The target is a LytTR family transcriptional regulator from a Flavobacteriales bacterium.

Target sequence: MQPIFIHTGKHFQRLELSEVLWVEALKDYILLYTNDTRYIVNRTMKEIEKKLMPYNFCRVHRSFIVNMSHISAIHSTSLMLGDQKEIPIGKMYRELLLDRVKKL

Starting minibinder sequence: MSEFLREYKRLMRDAKEAIEAGDKEAKARVKDEIIQFMPDNPVKLANEYEGEYEALKAAVEALLQ

Folding the sequences together gives this model.
């Protein structure tokens, strides 16, 4: 996956999208979560969802977008990223998530 | 009192003080501290500290202007 740059308010910071686990909504900003750190970006959920769609990210809640490459399990109302990070799945988003995952 | 609540209260106090002083350096520093404090398990936090979590997110927005 190609690296991208995000604007942190004072400079552009290189970000490896493969390291991003999930995105969380604030009001006018969003938080990007990695294992090591968190980045704040002046984008709406709608904007960041569109930008991340080509890179295997999926919106799963009005407040959350996840990197599908890191999903370890999908439960009825939540999903796991690895073994300790649990993200809620909004009822309106569950079908879209399930349509995008490859099932055997 | 839990360690989460102690740190939460400190951060909210520091945010209020930075905003009231109009101290841009303090606002940036407290914003970064809150971001690092944000939980990495949203489901667990929503079950125990939903109000505090929402207040932290609002504080980050206020610290950013």
């Amino acid at each position: 996956m190609q690296p991208i740059f995000i604007h942190t308010g004072k400079h552009f910071q290189r970000l490896e999208l493969s390291e991003v686990l999930w995105v969380e909504a604030l009001k006018d900003y969003i938080l990007l979560y990695t294992n090591d750190t968190r980045y704040i970006v002046n984008r709406t959920m709608k904007e960041i969802e569109k930008k991340l769609m080509p890179y295997n990210f999926c919106r799963v809640h009005r407040s959350f977008i996840v990197n599908m490459s890191h999903i370890s399990a999908i439960h009825s109302t939540s999903l796991m990223l690895g073994d300790q990070k649990e993200i809620p799945i909004g009822k309106m988003y569950r079908e879209l998530l399930l349509d995008r995952v490859k099932k055997l | 009192m839990s360690e989460f609540l102690r740190e939460y209260k400190r951060l909210m106090r520091d945010a209020k003080e930075a905003i009231e002083a109009g101290d841009k350096e303090a606002k940036a520093r407290v914003k970064d501290e809150i971001i690092q404090f944000m939980p990495d398990n949203p489901v667990k936090l929503a079950n125990e500290y939903e109000g505090e979590y929402e207040a932290l997110k609002a504080a980050v927005e206020a610290l950013l202007q």

All structures and binding outcomes here are computed predictions, with no laboratory measurements behind them.

## Step 1: M38Q

The swap M38Q, in binder helix 2, is predicted to destabilize the complex greatly. The methionine rests against target L31, while its backbone hydrogen-bonds to target R38. With glutamine, the binder cannot be placed reliably, perhaps because a polar amide is a poor partner for leucine. The starting design remains the current lead.

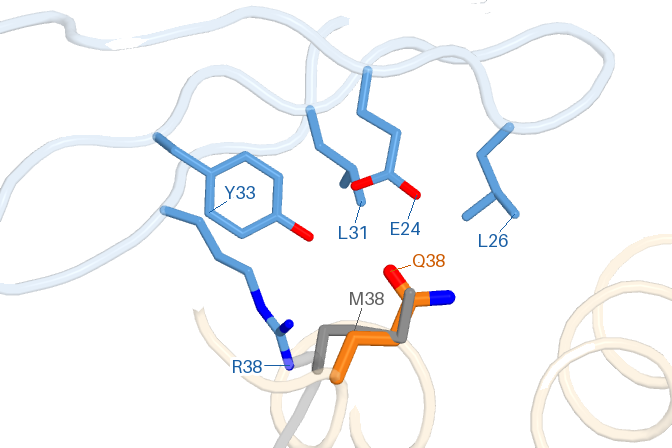
M38Q beside target L31 and R38, with the old side chain gray, the new one orange and target residues blue. These views use one predicted model apiece and draw its polar contacts as dashes; only those that persist from model to model count as bonds in the text.

## Step 2: E61Q

In helix 3, E61Q is predicted to destabilize the complex and is dropped. Although the glutamate sits near the like charge of target D28, it hydrogen-bonds to the backbone of target K27, D28 and Y29. Glutamine bonds to the backbone of target L26 instead, and binder Y53 loses its packing against target E24. These losses seem to outweigh any relief from repulsion.

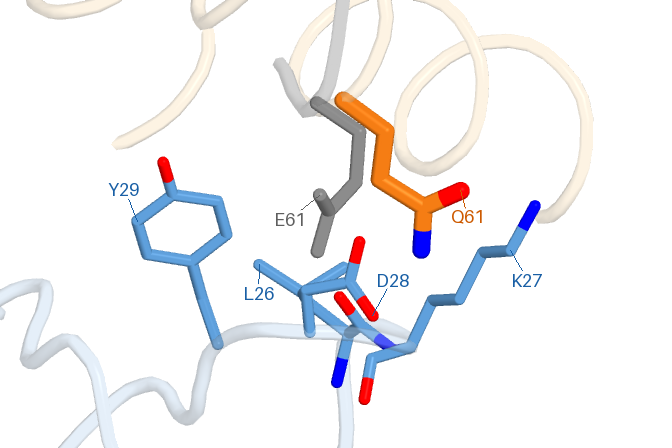
E61Q with target L26, K27, D28 and Y29.

## Step 3: K57E

Reversing a helix 3 charge with K57E is predicted to destabilize the complex severely. The lysine forms a salt bridge with target E24 and lies against target L26. A glutamate would probably repel E24, and the variant has no dependable binding arrangement. K57 stays.

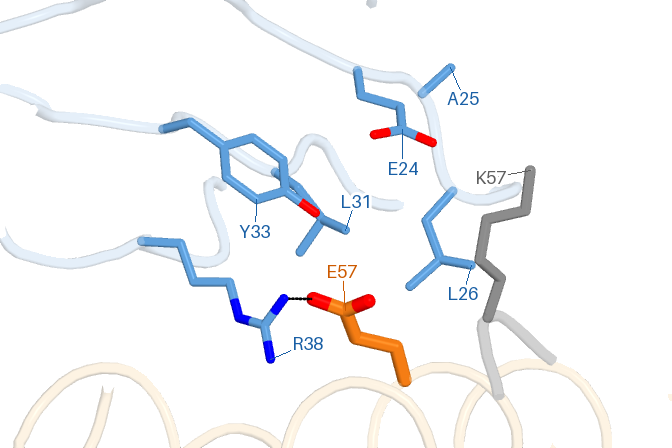
K57E near target E24, A25 and L26.

## Step 4: N41E and P42W

Together, the helix 2 swaps N41E and P42W are predicted to destabilize the complex strongly. Binder N41 hydrogen-bonds to the backbone of target Q84 and touches E86, while binder P42 nestles against target W22, F64 and I87. The variant's placement is uncertain. Repulsion from E86 or crowding by the new tryptophan could be responsible, and neither swap is kept.

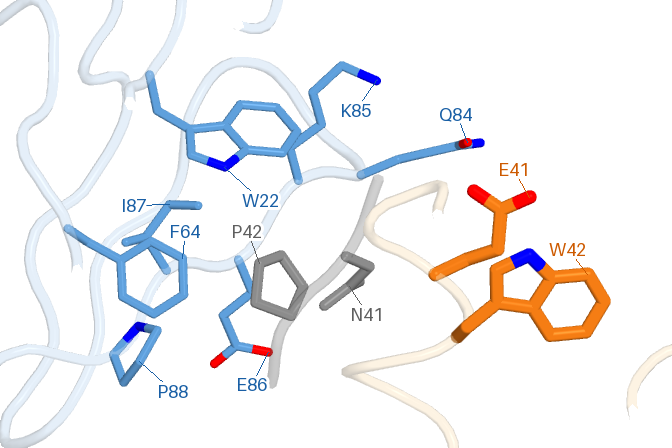
N41E and P42W overlaid on the earlier design's pose, near target W22, F64, Q84 and E86.

## Step 5: Y53Q and E61K

Pairing Y53Q with E61K in helix 3 brings a large predicted destabilization. The swaps replace a tyrosine that hydrogen-bonds to target E24 and a glutamate that bonds to the target backbone from K27 to Y29. No convincing docked structure emerges, and the two effects cannot be separated. The current lead stands.

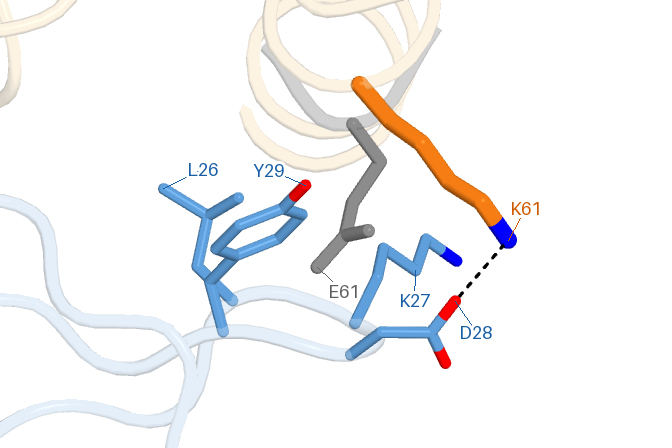
E61K alongside target L26, K27, D28 and Y29.

## Step 6: L64F

Near the end of helix 3, L64F is predicted to destabilize the complex sharply. Both side chains contact target Y29 and I40, but the variant loses the backbone hydrogen bond from binder I35 to target R38. The larger ring may nudge the binder out of position, though the contacts hardly explain so large an effect. Leucine is retained.

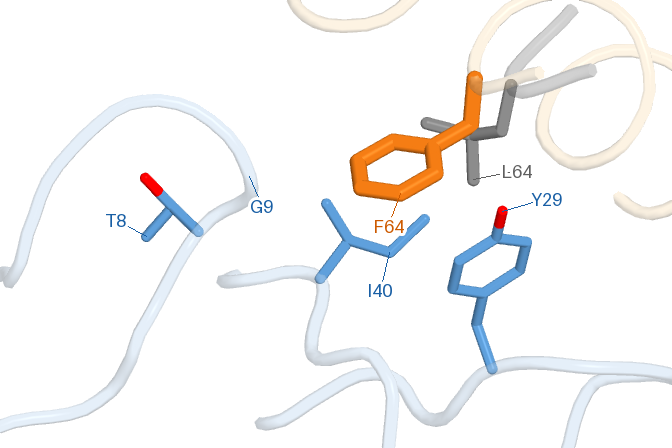
L64F with target Y29 and I40.

## Step 7: P42H and E61V

Combining P42H in helix 2 with E61V in helix 3 is predicted to stabilize the complex, and this variant becomes the current lead. Histidine preserves contact with target W22 and F64 and adds hydrogen bonds to target E24 and K85. Valine gives up the glutamate's hydrogen bonds but still meets target K27 and Y29, without placing a negative charge beside D28.

The binder also shifts. Its P39 now touches target Y33 and makes a backbone hydrogen bond to target K85, and its A46 reaches target P88. Binder I35 and Q36 lose their backbone bonds to target R38, and Q36 its bond to target T37. Neither swap can be credited alone.

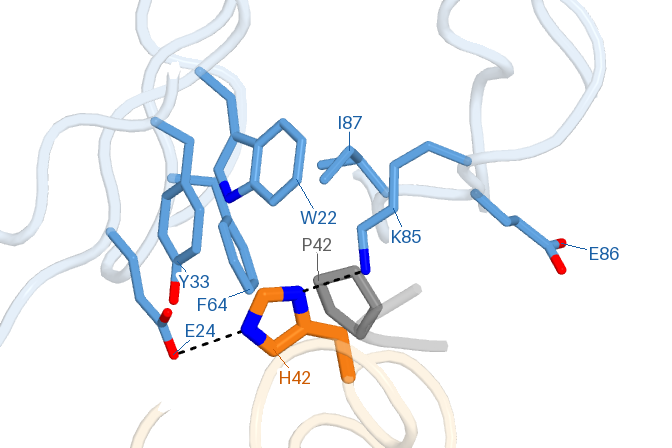
P42H among target W22, E24, F64 and K85.

## Step 8: K31D and Y53F

K31D in helix 2 and Y53F in helix 3 are jointly predicted to destabilize the complex greatly. Binder K31 only grazes target I40, whereas binder Y53 hydrogen-bonds to target E24. Losing the tyrosine hydroxyl is a plausible cause, but aspartate also tends to weaken helices. The variant cannot be docked with confidence and is set aside.

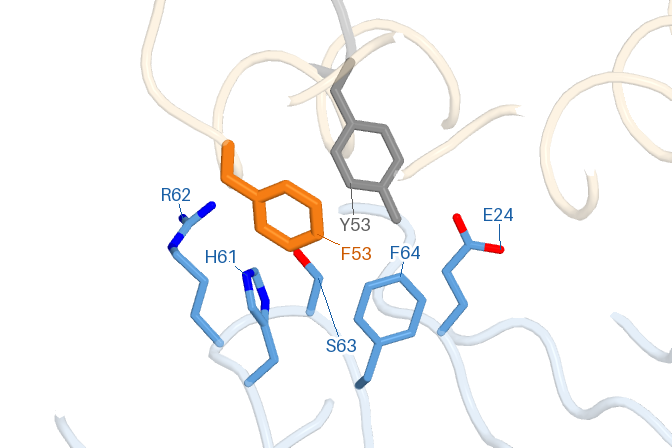
Y53F overlaid on the earlier design's pose, near target E24, S63 and F64.

## Step 9: H42S

Shrinking a helix 2 side chain with H42S is predicted to stabilize the complex. Serine keeps the hydrogen bond to target K85 but gives up the bond to target E24 and the ring's packing, including against target W22 and F64. Binder K57 also loses a bond to the backbone of target A25. These losses do not explain the gain, although a small residue may fit with less strain. S42 joins the current lead.

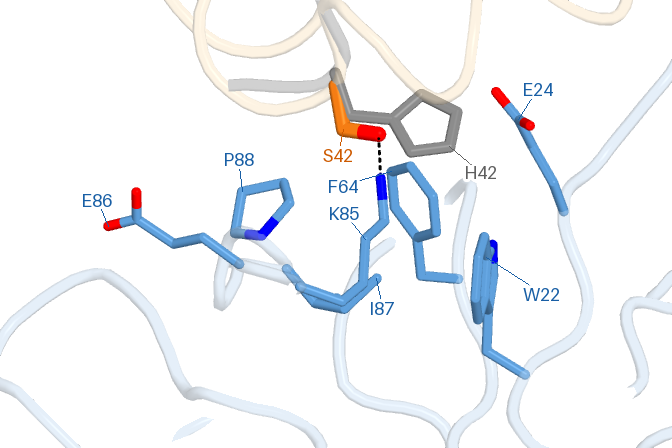
H42S with target W22, E24, F64 and K85.

## Step 10: I35A

The helix 2 swap I35A is predicted to destabilize the complex. Isoleucine spans target L31, R38 and I40, of which alanine reaches only R38, while gaining a backbone hydrogen bond to target Y33. Among other adjustments, binder S42 trades its bond to target K85 for one to the backbone of E86. The new contacts apparently cannot replace the lost hydrophobic coverage, so I35 stays.

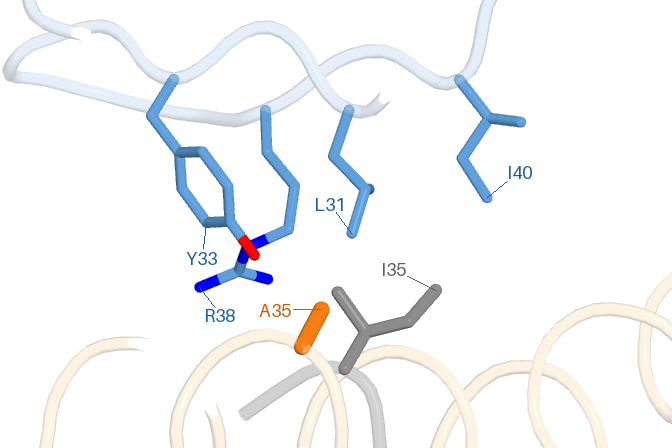
I35A beside target L31, Y33, R38 and I40.

## Step 11: M38L and K57L

Strong destabilization is predicted when M38L in helix 2 accompanies K57L in helix 3. In the current lead, binder M38 touches target E24, and binder K57 runs along target A25, L26 and K27 and hydrogen-bonds to S63. A leucine side chain cannot make that bond, which may be part of why no reliable placement is found. Both swaps are discarded.

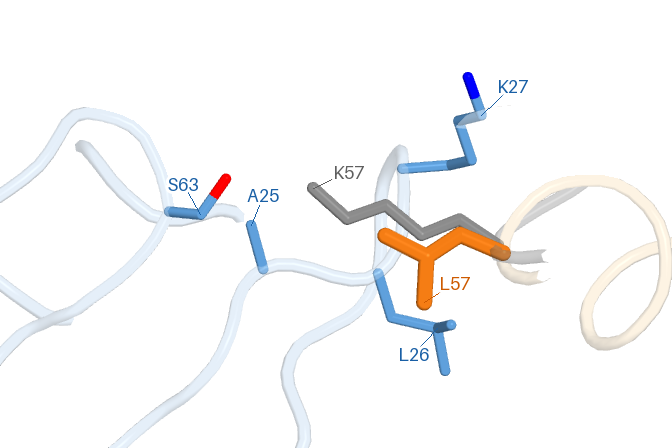
K57L overlaid on the earlier design's pose, with target A25, L26, K27 and S63.

## Step 12: A46G and L64Q

Making A46G in helix 2 and L64Q in helix 3 is predicted to destabilize the complex severely. Binder A46 sits against target P88, and binder L64 against target Y29 and I40. How the variant would bind is unclear. Glycine removes a methyl group and loosens helices, while glutamine makes a hydrophobic contact polar, so either could contribute. The current lead is unchanged.

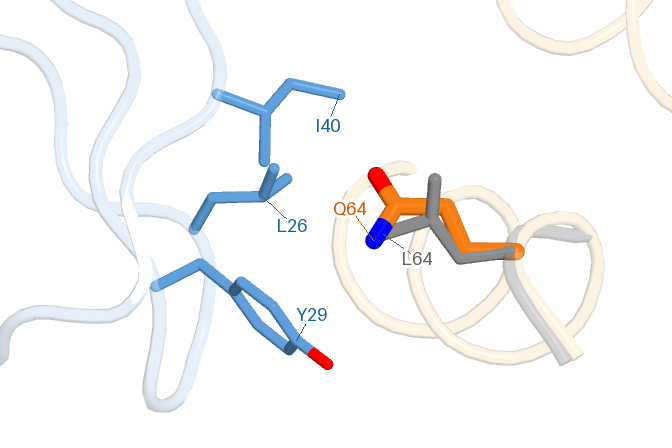
L64Q overlaid on the earlier design's pose, near target L26, Y29 and I40.

## Step 13: Y53R

Y53R, in helix 3, is predicted to destabilize the complex greatly and is not adopted. Arginine hydrogen-bonds to target S63, but it loses the tyrosine's hold on target E24 and brings a positive charge near target R62. Binder P39 and S42 also lose their bonds to target K85. Repulsion probably compounds these losses.

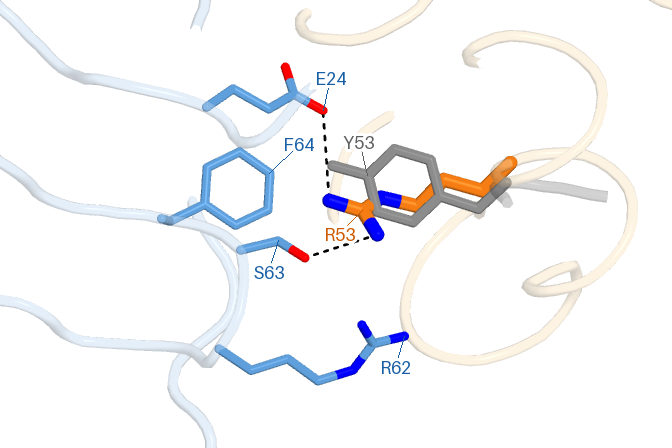
Y53R among target E24, R62, S63 and F64.

## Step 14: Y53F

On its own, Y53F is predicted to destabilize the complex sharply. The ring still lies against target E24 and touches target F64 in place of S63, but the hydrogen bond to E24 is gone. Further along helix 3, binder L64 loses contact with target Y29. Since only a hydroxyl is removed, its bond to E24 appears important. Tyrosine stays.

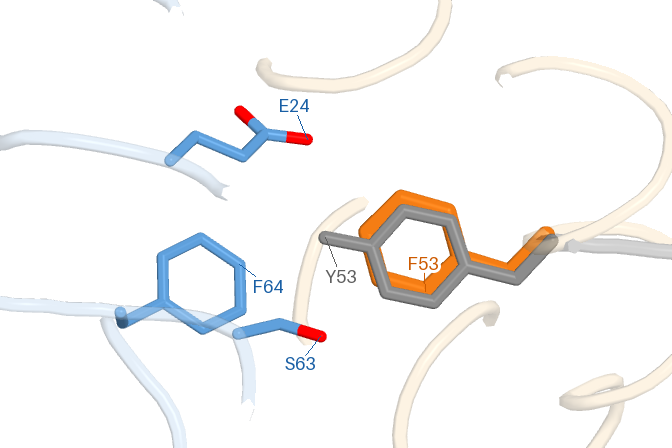
Y53F with target E24, S63 and F64.

## Step 15: P39V

In helix 2, P39V is predicted to stabilize the complex. Valine preserves the contact with target Y33 and the backbone hydrogen bond to target K85, and it also reaches target W22. Binder I35 exchanges contact with target I40 for Y33. The branched hydrophobic side chain likely covers the two aromatic residues better, and V39 enters the current lead.

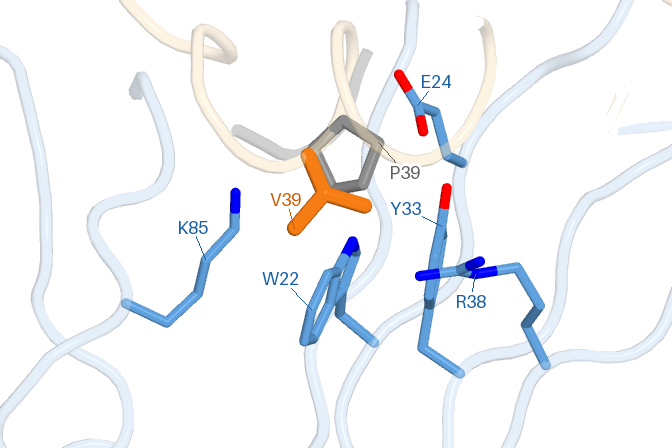
P39V beside target W22, Y33 and K85.

## Step 16: V39I

At the same position, V39I is predicted to leave the stability of the complex essentially unchanged. Isoleucine makes the same contacts with target W22, Y33 and K85, so its extra carbon seems to add little. The current lead keeps valine.

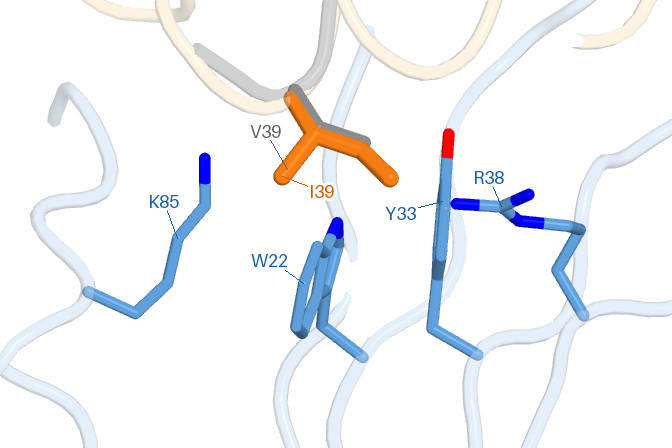
V39I beside target W22, Y33 and K85.

## What the target wants from a binder

The best design carries P39V, P42S and E61V, and is predicted to form a far more stable complex than the starting design, with a confidently modelled interface.

Final sequence: MSEFLREYKRLMRDAKEAIEAGDKEAKARVKDEIIQFMVDNSVKLANEYEGEYEALKAAVVALLQ

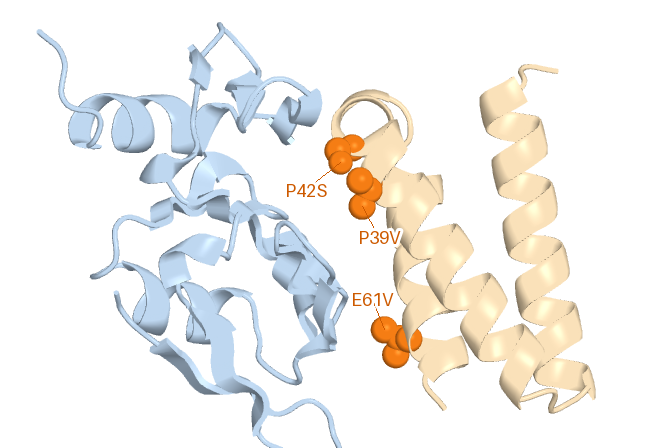
The final complex, with the target pale blue, the binder pale orange and the side chains that differ from the start as orange spheres.

On binder helix 2, the predictions favor isoleucine over alanine at 35, against target L31, Y33 and R38, and valine or isoleucine at 39, against target W22 and Y33. Position 42 does best with a small, polar serine that hydrogen-bonds to target K85. Binder V43 and A46 cover target P88, though neither is tested alone.

On helix 3, they favor tyrosine at 53, with its hydroxyl bonded to target E24, and lysine at 57, reaching target S63. Leucine suits position 64, against target Y29 and I40. Valine at 61 fits against target K27 and Y29, although its benefit is seen only in a pair of swaps. Binder E54, never varied, forms modelled salt bridges with target K27 and R62.

The predictions argue against glutamine at binder position 38, glutamate at 57, and phenylalanine or arginine at 53. Added bulk is no sure route to stability either: phenylalanine fares much worse than leucine at 64, and serine outperforms histidine at 42 despite touching less of the target.